User: The target is the protein component of bacterial ribonuclease P: MERLQSHRDFVTVLKRRRKAGGKDIVVHYLVPDDHHDDDDRTVHRRLGLAVSKSVGHAVTRNTVKRRFRVLARAHEDLLPAHCDIVLRAKPSAATASFASLDQQIAKAFATVAHKVAEA

The starting design is a 93-residue minibinder: SNLSKEELIKELEKLIKDMFDAFSDEGQKEKFLKEAKEFLELIQEATEKELRELLKKLRTLNKKINESDDAKYDVEYFEALDELKEKIKKRRQ

The two are predicted to dock like this:
Amino acid sequence: MERLQSHRDFVTVLKRRRKAGGKDIVVHYLVPDDHHDDDDRTVHRRLGLAVSKSVGHAVTRNTVKRRFRVLARAHEDLLPAHCDIVLRAKPSAATASFASLDQQIAKAFATVAHKVAEA
Amino acid sequence: SNLSKEELIKELEKLIKDMFDAFSDEGQKEKFLKEAKEFLELIQEATEKELRELLKKLRTLNKKINESDDAKYDVEYFEALDELKEKIKKRRQ
């Protein structure tokens, strides 16, 4: 799973206004428009993290970002082969257990795949 | 209030660096901080009125971002930065 490279990449995903939520997280997603072809043999997924000061101090925010990165990689296969996502922490993510975040991220990614298939 | 231009830029620096840090991951902090610093250098050319308007807008949006799951406020935040950036660039021509 690659990473979003600039604030413009984040804005592009967020402008799509497509999301799947959980108790402590929000997943915003986009299927890139320039990838309409039958290029399903390749995988191209990009991840952005959004963890604001509402989550806590710098140490807490860095911990949440690290957990999100690990868990997003663990559940990457649940996502469409070609997508950009922004995984956002709600303030309550600071006190959520690792096991709870694991279940929420897996469920949210499966929901993204379902919503993309319905479109 | 009656913040000087230097004080306005300092308040904006604080907000903008925090926003860019929120979207940075491990190994990206320098890159995103550089983007924030490039914007902050550019707004040295902004008028005091433009800086006051931006600061008021960013404070309002930051509050809404913290209170809501709606990504439109994040989008409006970055669009406000880009609008001022483009306005300044046009004046250089």

Where do they meet?

Advisor: The site is rich in basic residues. It spans the target's Arg3 to Gln5 loop, the helix carrying His7, Phe10 and Leu14, the stretch from Leu49 to Ser54, and Arg61, Lys65, Arg69 and Arg88. All structures and binding effects here are computed, not measured. Each variant mutates the template, the best binder so far.

User: What do Gln28Tyr and Ala71Lys do?

Advisor: They are predicted to diminish binding sharply. In the template, Gln28 hydrogen-bonds to the target's Leu4 backbone and Ala71 rests against target Leu14. The variant cannot be placed reliably, so its contacts are unknown.

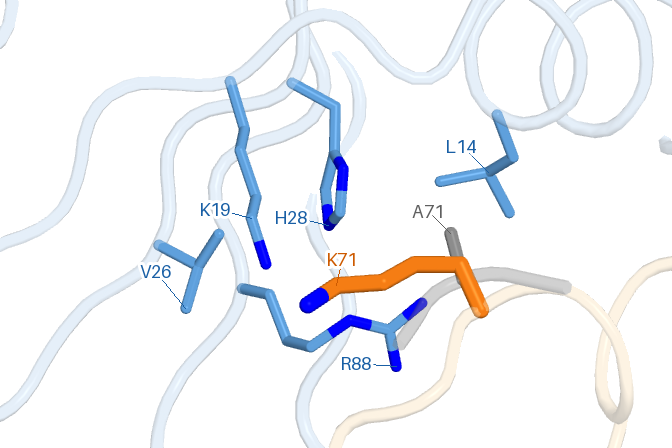
Ala71Lys near Leu14, His28 and Arg88, with the old side chain gray, the new orange and target residues blue. The close-ups each come from a single predicted structure, whose polar contacts are dashed; the text goes by what most predictions agree on, which may be fewer bonds.

User: And Lys31Arg with Ala71Phe?

Advisor: This pair is predicted to diminish binding greatly. Arg31 still contacts target Gln5 but loses the hydrogen bond to its backbone. Phe71 reaches beyond target Leu14 to Arg17 and His28, so a wider reach guarantees nothing.

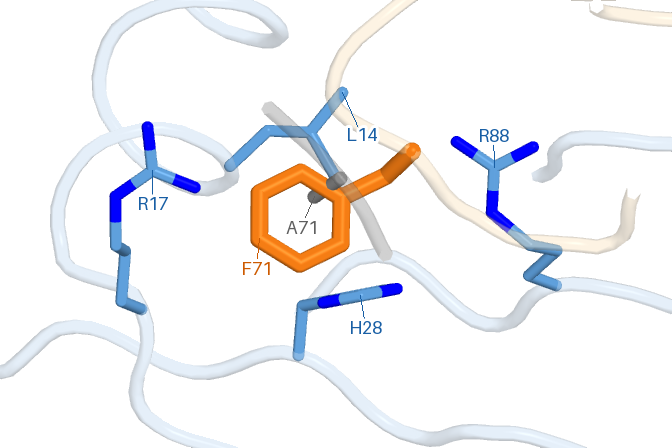
Ala71Phe beside target Leu14, Arg17 and His28.

User: What about Phe20Leu, Ala71Leu and Asp74Ala?

Advisor: Predicted binding is essentially unchanged. Position 20 lets go of target His7 and position 74 loses its salt bridge to target Arg88, while Leu71 adds packing against that arginine and target His28. Gains and losses may cancel.

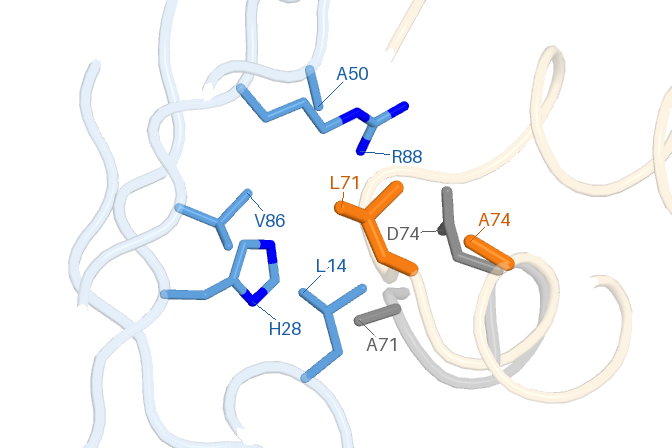
Ala71Leu and Asp74Ala near target Leu14, His28 and Arg88.

User: Ala71Leu with Phe78Tyr?

Advisor: These are predicted to diminish binding. Leu71 packs as in the previous variant, and Tyr78, in the fourth helix, keeps phenylalanine's contacts with target His7 and Val11. Elsewhere, hydrogen bonds to target Gln5 and His7 disappear, which may contribute.

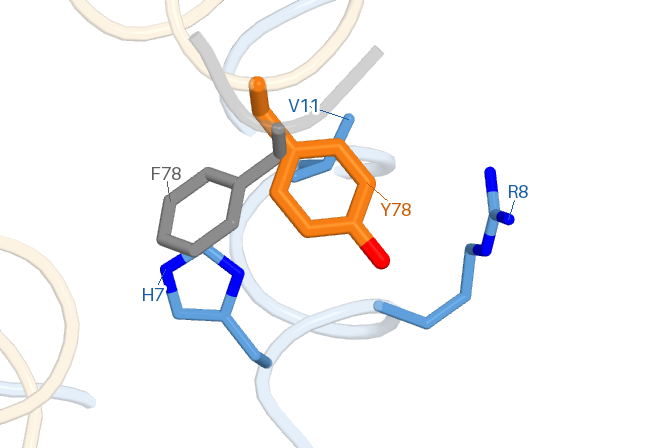
Phe78Tyr beside target His7 and Val11.

User: Phe78Tyr with Glu79Leu?

Advisor: The combination is predicted to diminish binding. Leucine cannot replace Glu79's salt bridge to target Lys15. Both Tyr78 variants also lose a hydrogen bond from binder Lys31 to target Gln5, casting suspicion on the tyrosine without isolating it.

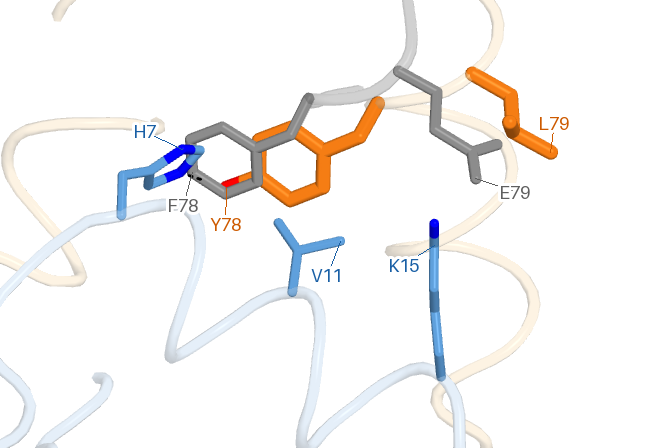
Phe78Tyr and Glu79Leu facing target His7, Val11 and Lys15.

User: How do Gly27Asn and Lys31Gln fare?

Advisor: They are predicted to boost binding greatly, and become the template. Loop residue 27, previously without a stable contact, now hydrogen-bonds through its backbone to target Arg3. Gln31 keeps the bond to the target's Gln5 backbone while shedding a positive charge, which plausibly suits this basic surface.

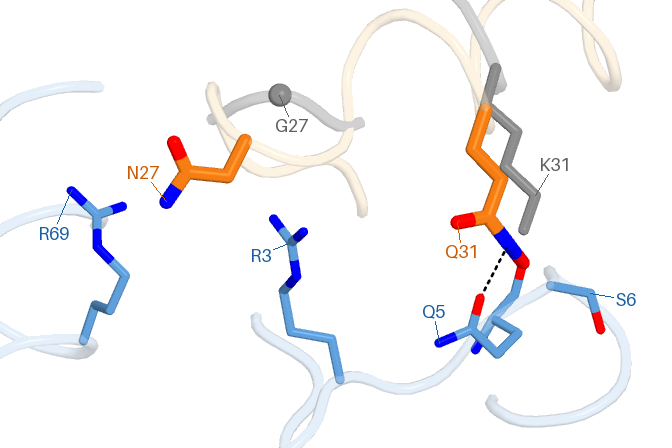
Gly27Asn and Lys31Gln near target Arg3 and Gln5.

User: Asp25Gly and Lys29Ser?

Advisor: Binding is predicted to hold steady, so the template stays. Glycine gives up the salt bridge to target Arg69, while Ser29 gains a hydrogen bond to the target's Gln5 backbone, perhaps an even trade within this loop.

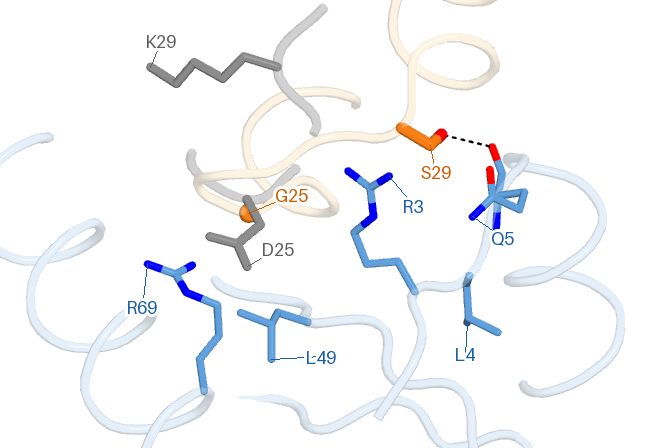
Asp25Gly and Lys29Ser near target Gln5 and Arg69.

User: Phe23His and Gln28Pro?

Advisor: These are predicted to boost binding, and both carry forward. His23, ending the first helix, packs against target Phe10 and Ala50 as phenylalanine did. Pro28 gives up contacts with target Arg3 and Leu4. Proline might stiffen the loop, but the contacts don't explain the gain.

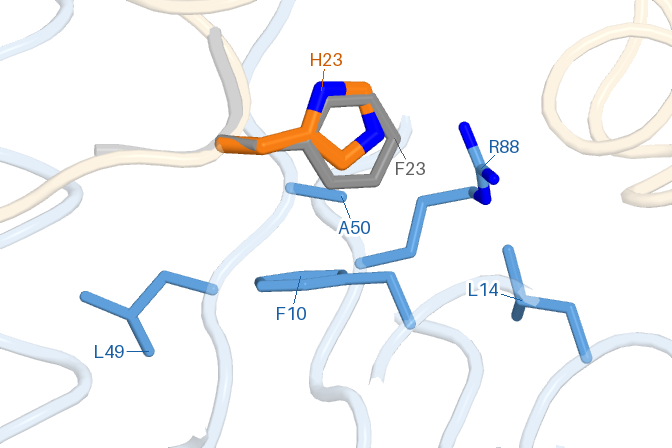
Phe23His beside target Phe10 and Ala50.

User: What happens with Asp18Ser and Phe78Leu?

Advisor: Together they are predicted to diminish binding sharply. Ser18 still touches target Lys53 but lacks the charge for a salt bridge. Leu78 still meets target His7 and Val11, though it may fit less well than phenylalanine.

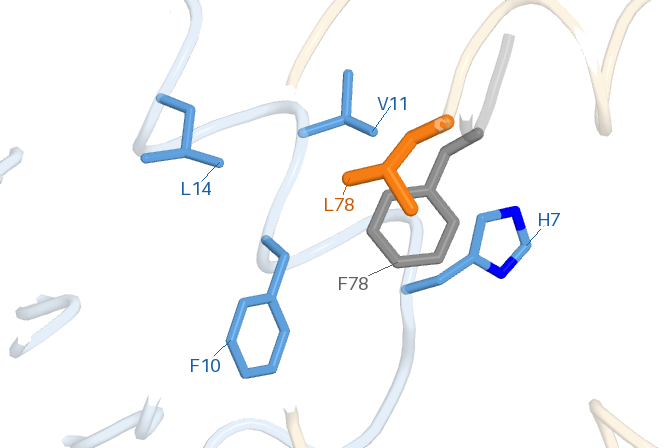
Phe78Leu near target His7, Phe10 and Val11.

User: Asn27Gly, Ala71Pro and Tyr77Met?

Advisor: This trio is predicted to diminish binding greatly. Restoring glycine removes the backbone bond to target Arg3. Pro71 adds contact with target His28 but could distort the fourth helix. Position 77 has no lasting target contact either way.

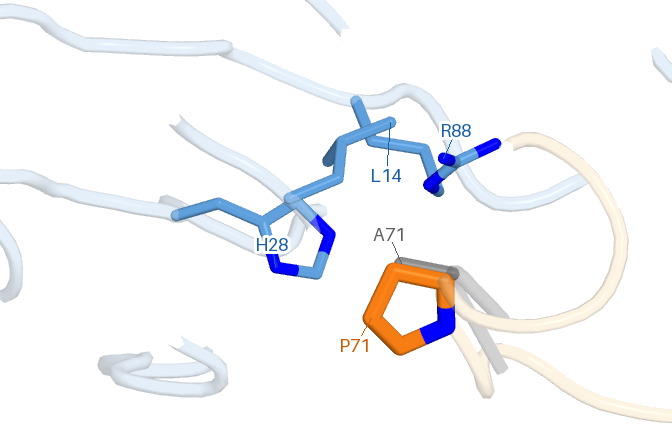
Ala71Pro beside target Leu14 and His28.

User: Ala22Glu and His23Met?

Advisor: They are predicted to diminish binding steeply. Glu22 preserves the backbone-to-backbone hydrogen bond with target Val51, but its longer side chain may crowd that close approach. Flexible Met23 keeps target Phe10 yet loses Ala50, which both ring side chains reached.

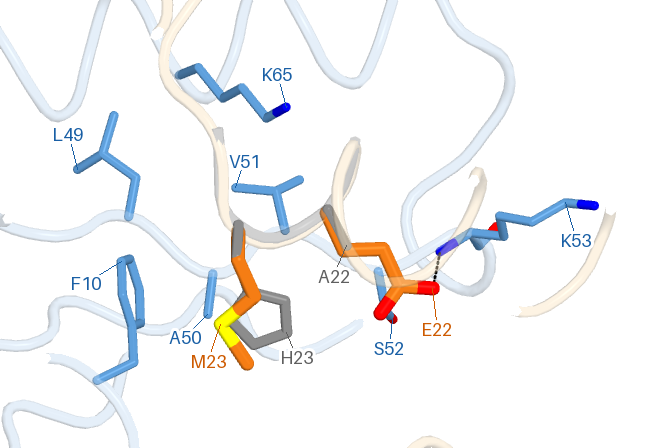
Ala22Glu and His23Met near target Phe10, Ala50 and Val51.

User: Leu3Tyr, Asp25Gly and Asp69Gly?

Advisor: The set is predicted to diminish binding. Position 3 makes no stable target contact before or after. The glycines remove salt bridges, from position 25 to target Arg3 and from 69 to target Lys90, and the combined loss may be responsible.

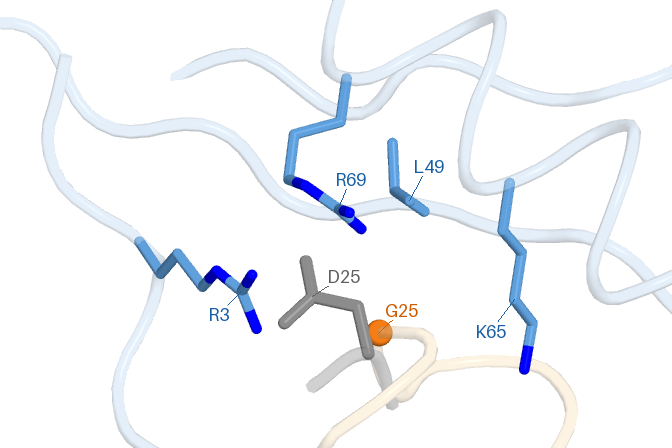
Asp25Gly near target Arg3, Leu49 and Lys65.

User: Gln31Ala with Ala71Tyr?

Advisor: This variant is predicted to diminish binding sharply. Short Ala31 only grazes target Gln5, where glutamine packed. Tyr71 adds contact with target His28 and a hydrogen bond to Arg17. As with Phe71, a large ring may suit this spot poorly, though position 31 changes both times.

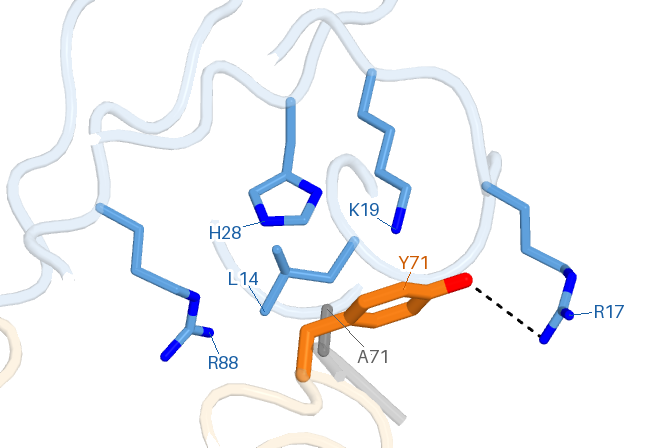
Ala71Tyr beside target Leu14, Arg17 and His28.

User: Asn27Val, Gln31Glu and Ser68Thr?

Advisor: These are predicted to diminish binding. Val27 retains the backbone bond to target Arg3, so that bond doesn't require asparagine. Glu31 loses most of its packing against target Gln5, a possible cause. Position 68 forms no lasting contact in either version.

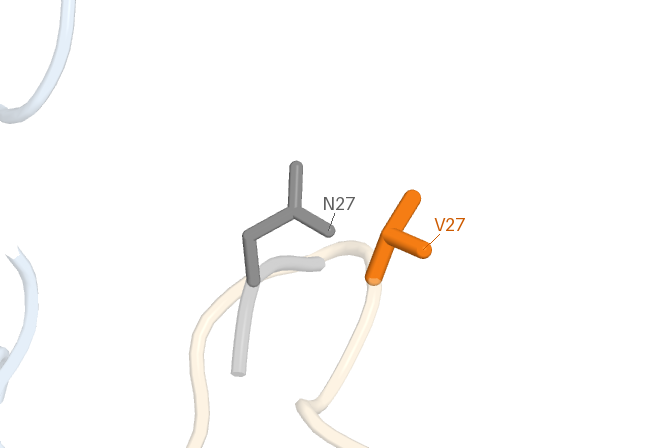
Asn27Val with the old binder laid onto the new pose, and no target residue near enough to draw.

User: Lys29Ser, Asn62Asp and Asp69Gly?

Advisor: They are predicted to boost binding, and all enter the template. Two positions without stable contacts now engage: Ser29 hydrogen-bonds to the target's Gln5 backbone, and Asp62, in the third helix, forms a salt bridge with target Lys53. These may outweigh the bridge to target Lys90 that Gly69 gives up.

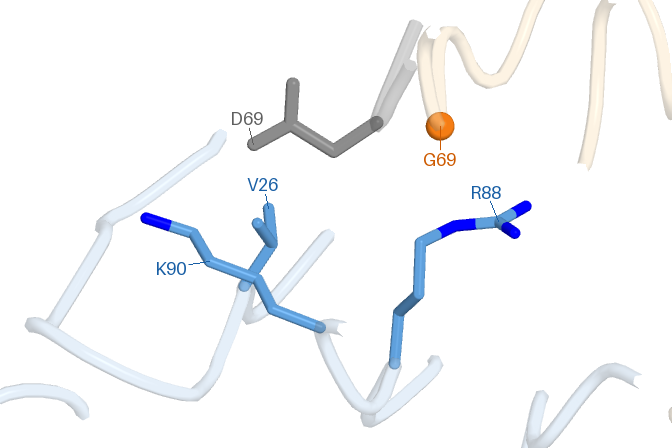
Asp69Gly near target Val26, Arg88 and Lys90.

User: Pro28Lys and Asp82Gly?

Advisor: The pair is predicted to diminish binding greatly. Gly82 forfeits a hydrogen bond to target His7 and a salt bridge to Arg8, and may loosen the fourth helix. Lys28 loses proline's light touch on target Arg3, and binder Asn27's bond to that arginine also disappears.

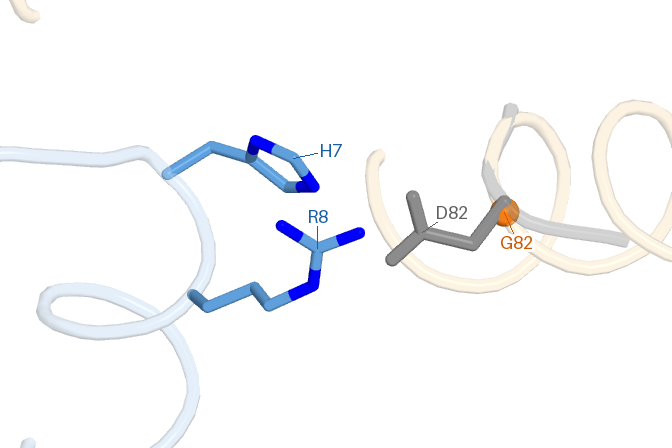
Asp82Gly opposite target His7 and Arg8.

User: Pro28Glu and Asp82Thr?

Advisor: These too are predicted to diminish binding, though less severely. Glu28, like proline, merely brushes target Arg3. Thr82 keeps a hydrogen bond to target His7 but cannot form the Arg8 salt bridge, suggesting that both interactions help.

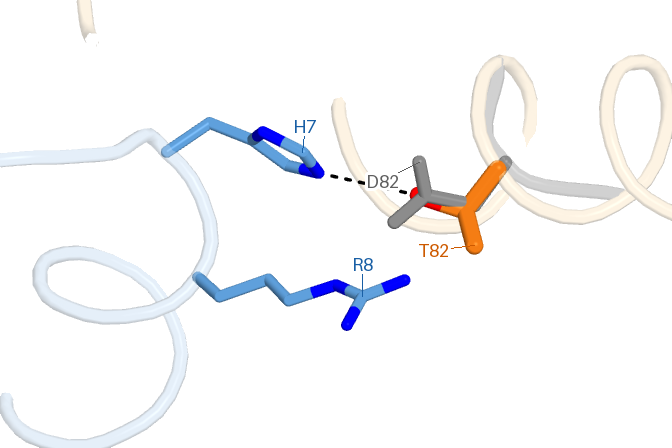
Asp82Thr beside target His7 and Arg8.

User: Which design comes out best?

Advisor: The one carrying Phe23His, Gly27Asn, Gln28Pro, Lys29Ser, Lys31Gln, Asn62Asp and Asp69Gly. Its interface is confidently modelled, and it is predicted to bind far better than the start.

Its sequence is: SNLSKEELIKELEKLIKDMFDAHSDENPSEQFLKEAKEFLELIQEATEKELRELLKKLRTLDKKINESGDAKYDVEYFEALDELKEKIKKRRQ

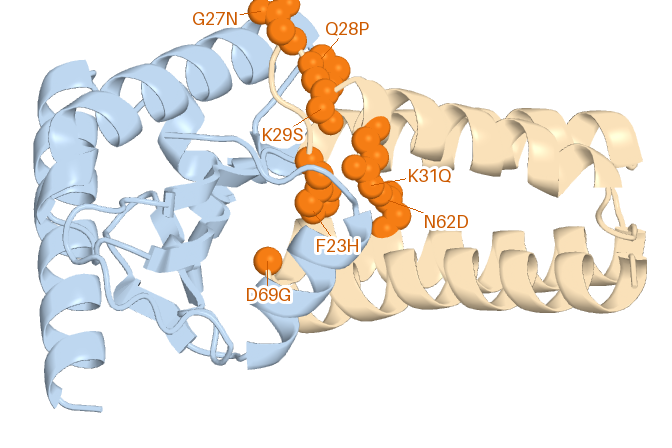
The final complex, target pale blue and binder pale orange, with mutated side chains as orange spheres.

User: What does this target want from a binder?

Advisor: Mutations always come in groups here, so each position's role is inferred. The predictions favor acidic side chains facing the target's basic ones: binder Asp18 and Asp62 at Lys53, Asp21 at Arg61 and Lys65, Asp25 at Arg69, Glu79 at Lys15, and Asp82 at Arg8.

For packing, they favor small Ala22 with its backbone bonded to target Val51, a histidine ring at 23 against target Phe10 and Ala50, Phe78 against target His7 and Val11, and alanine at 71 against target Leu14. Along the target's Arg3 to Gln5 loop, they favor neutral polar Asn27, Ser29 and Gln31, with proline at 28.

They argue against aromatic rings, lysine or proline at 71, replacing Gln31 or Phe78, and removing the charge at 18, 79 or 82.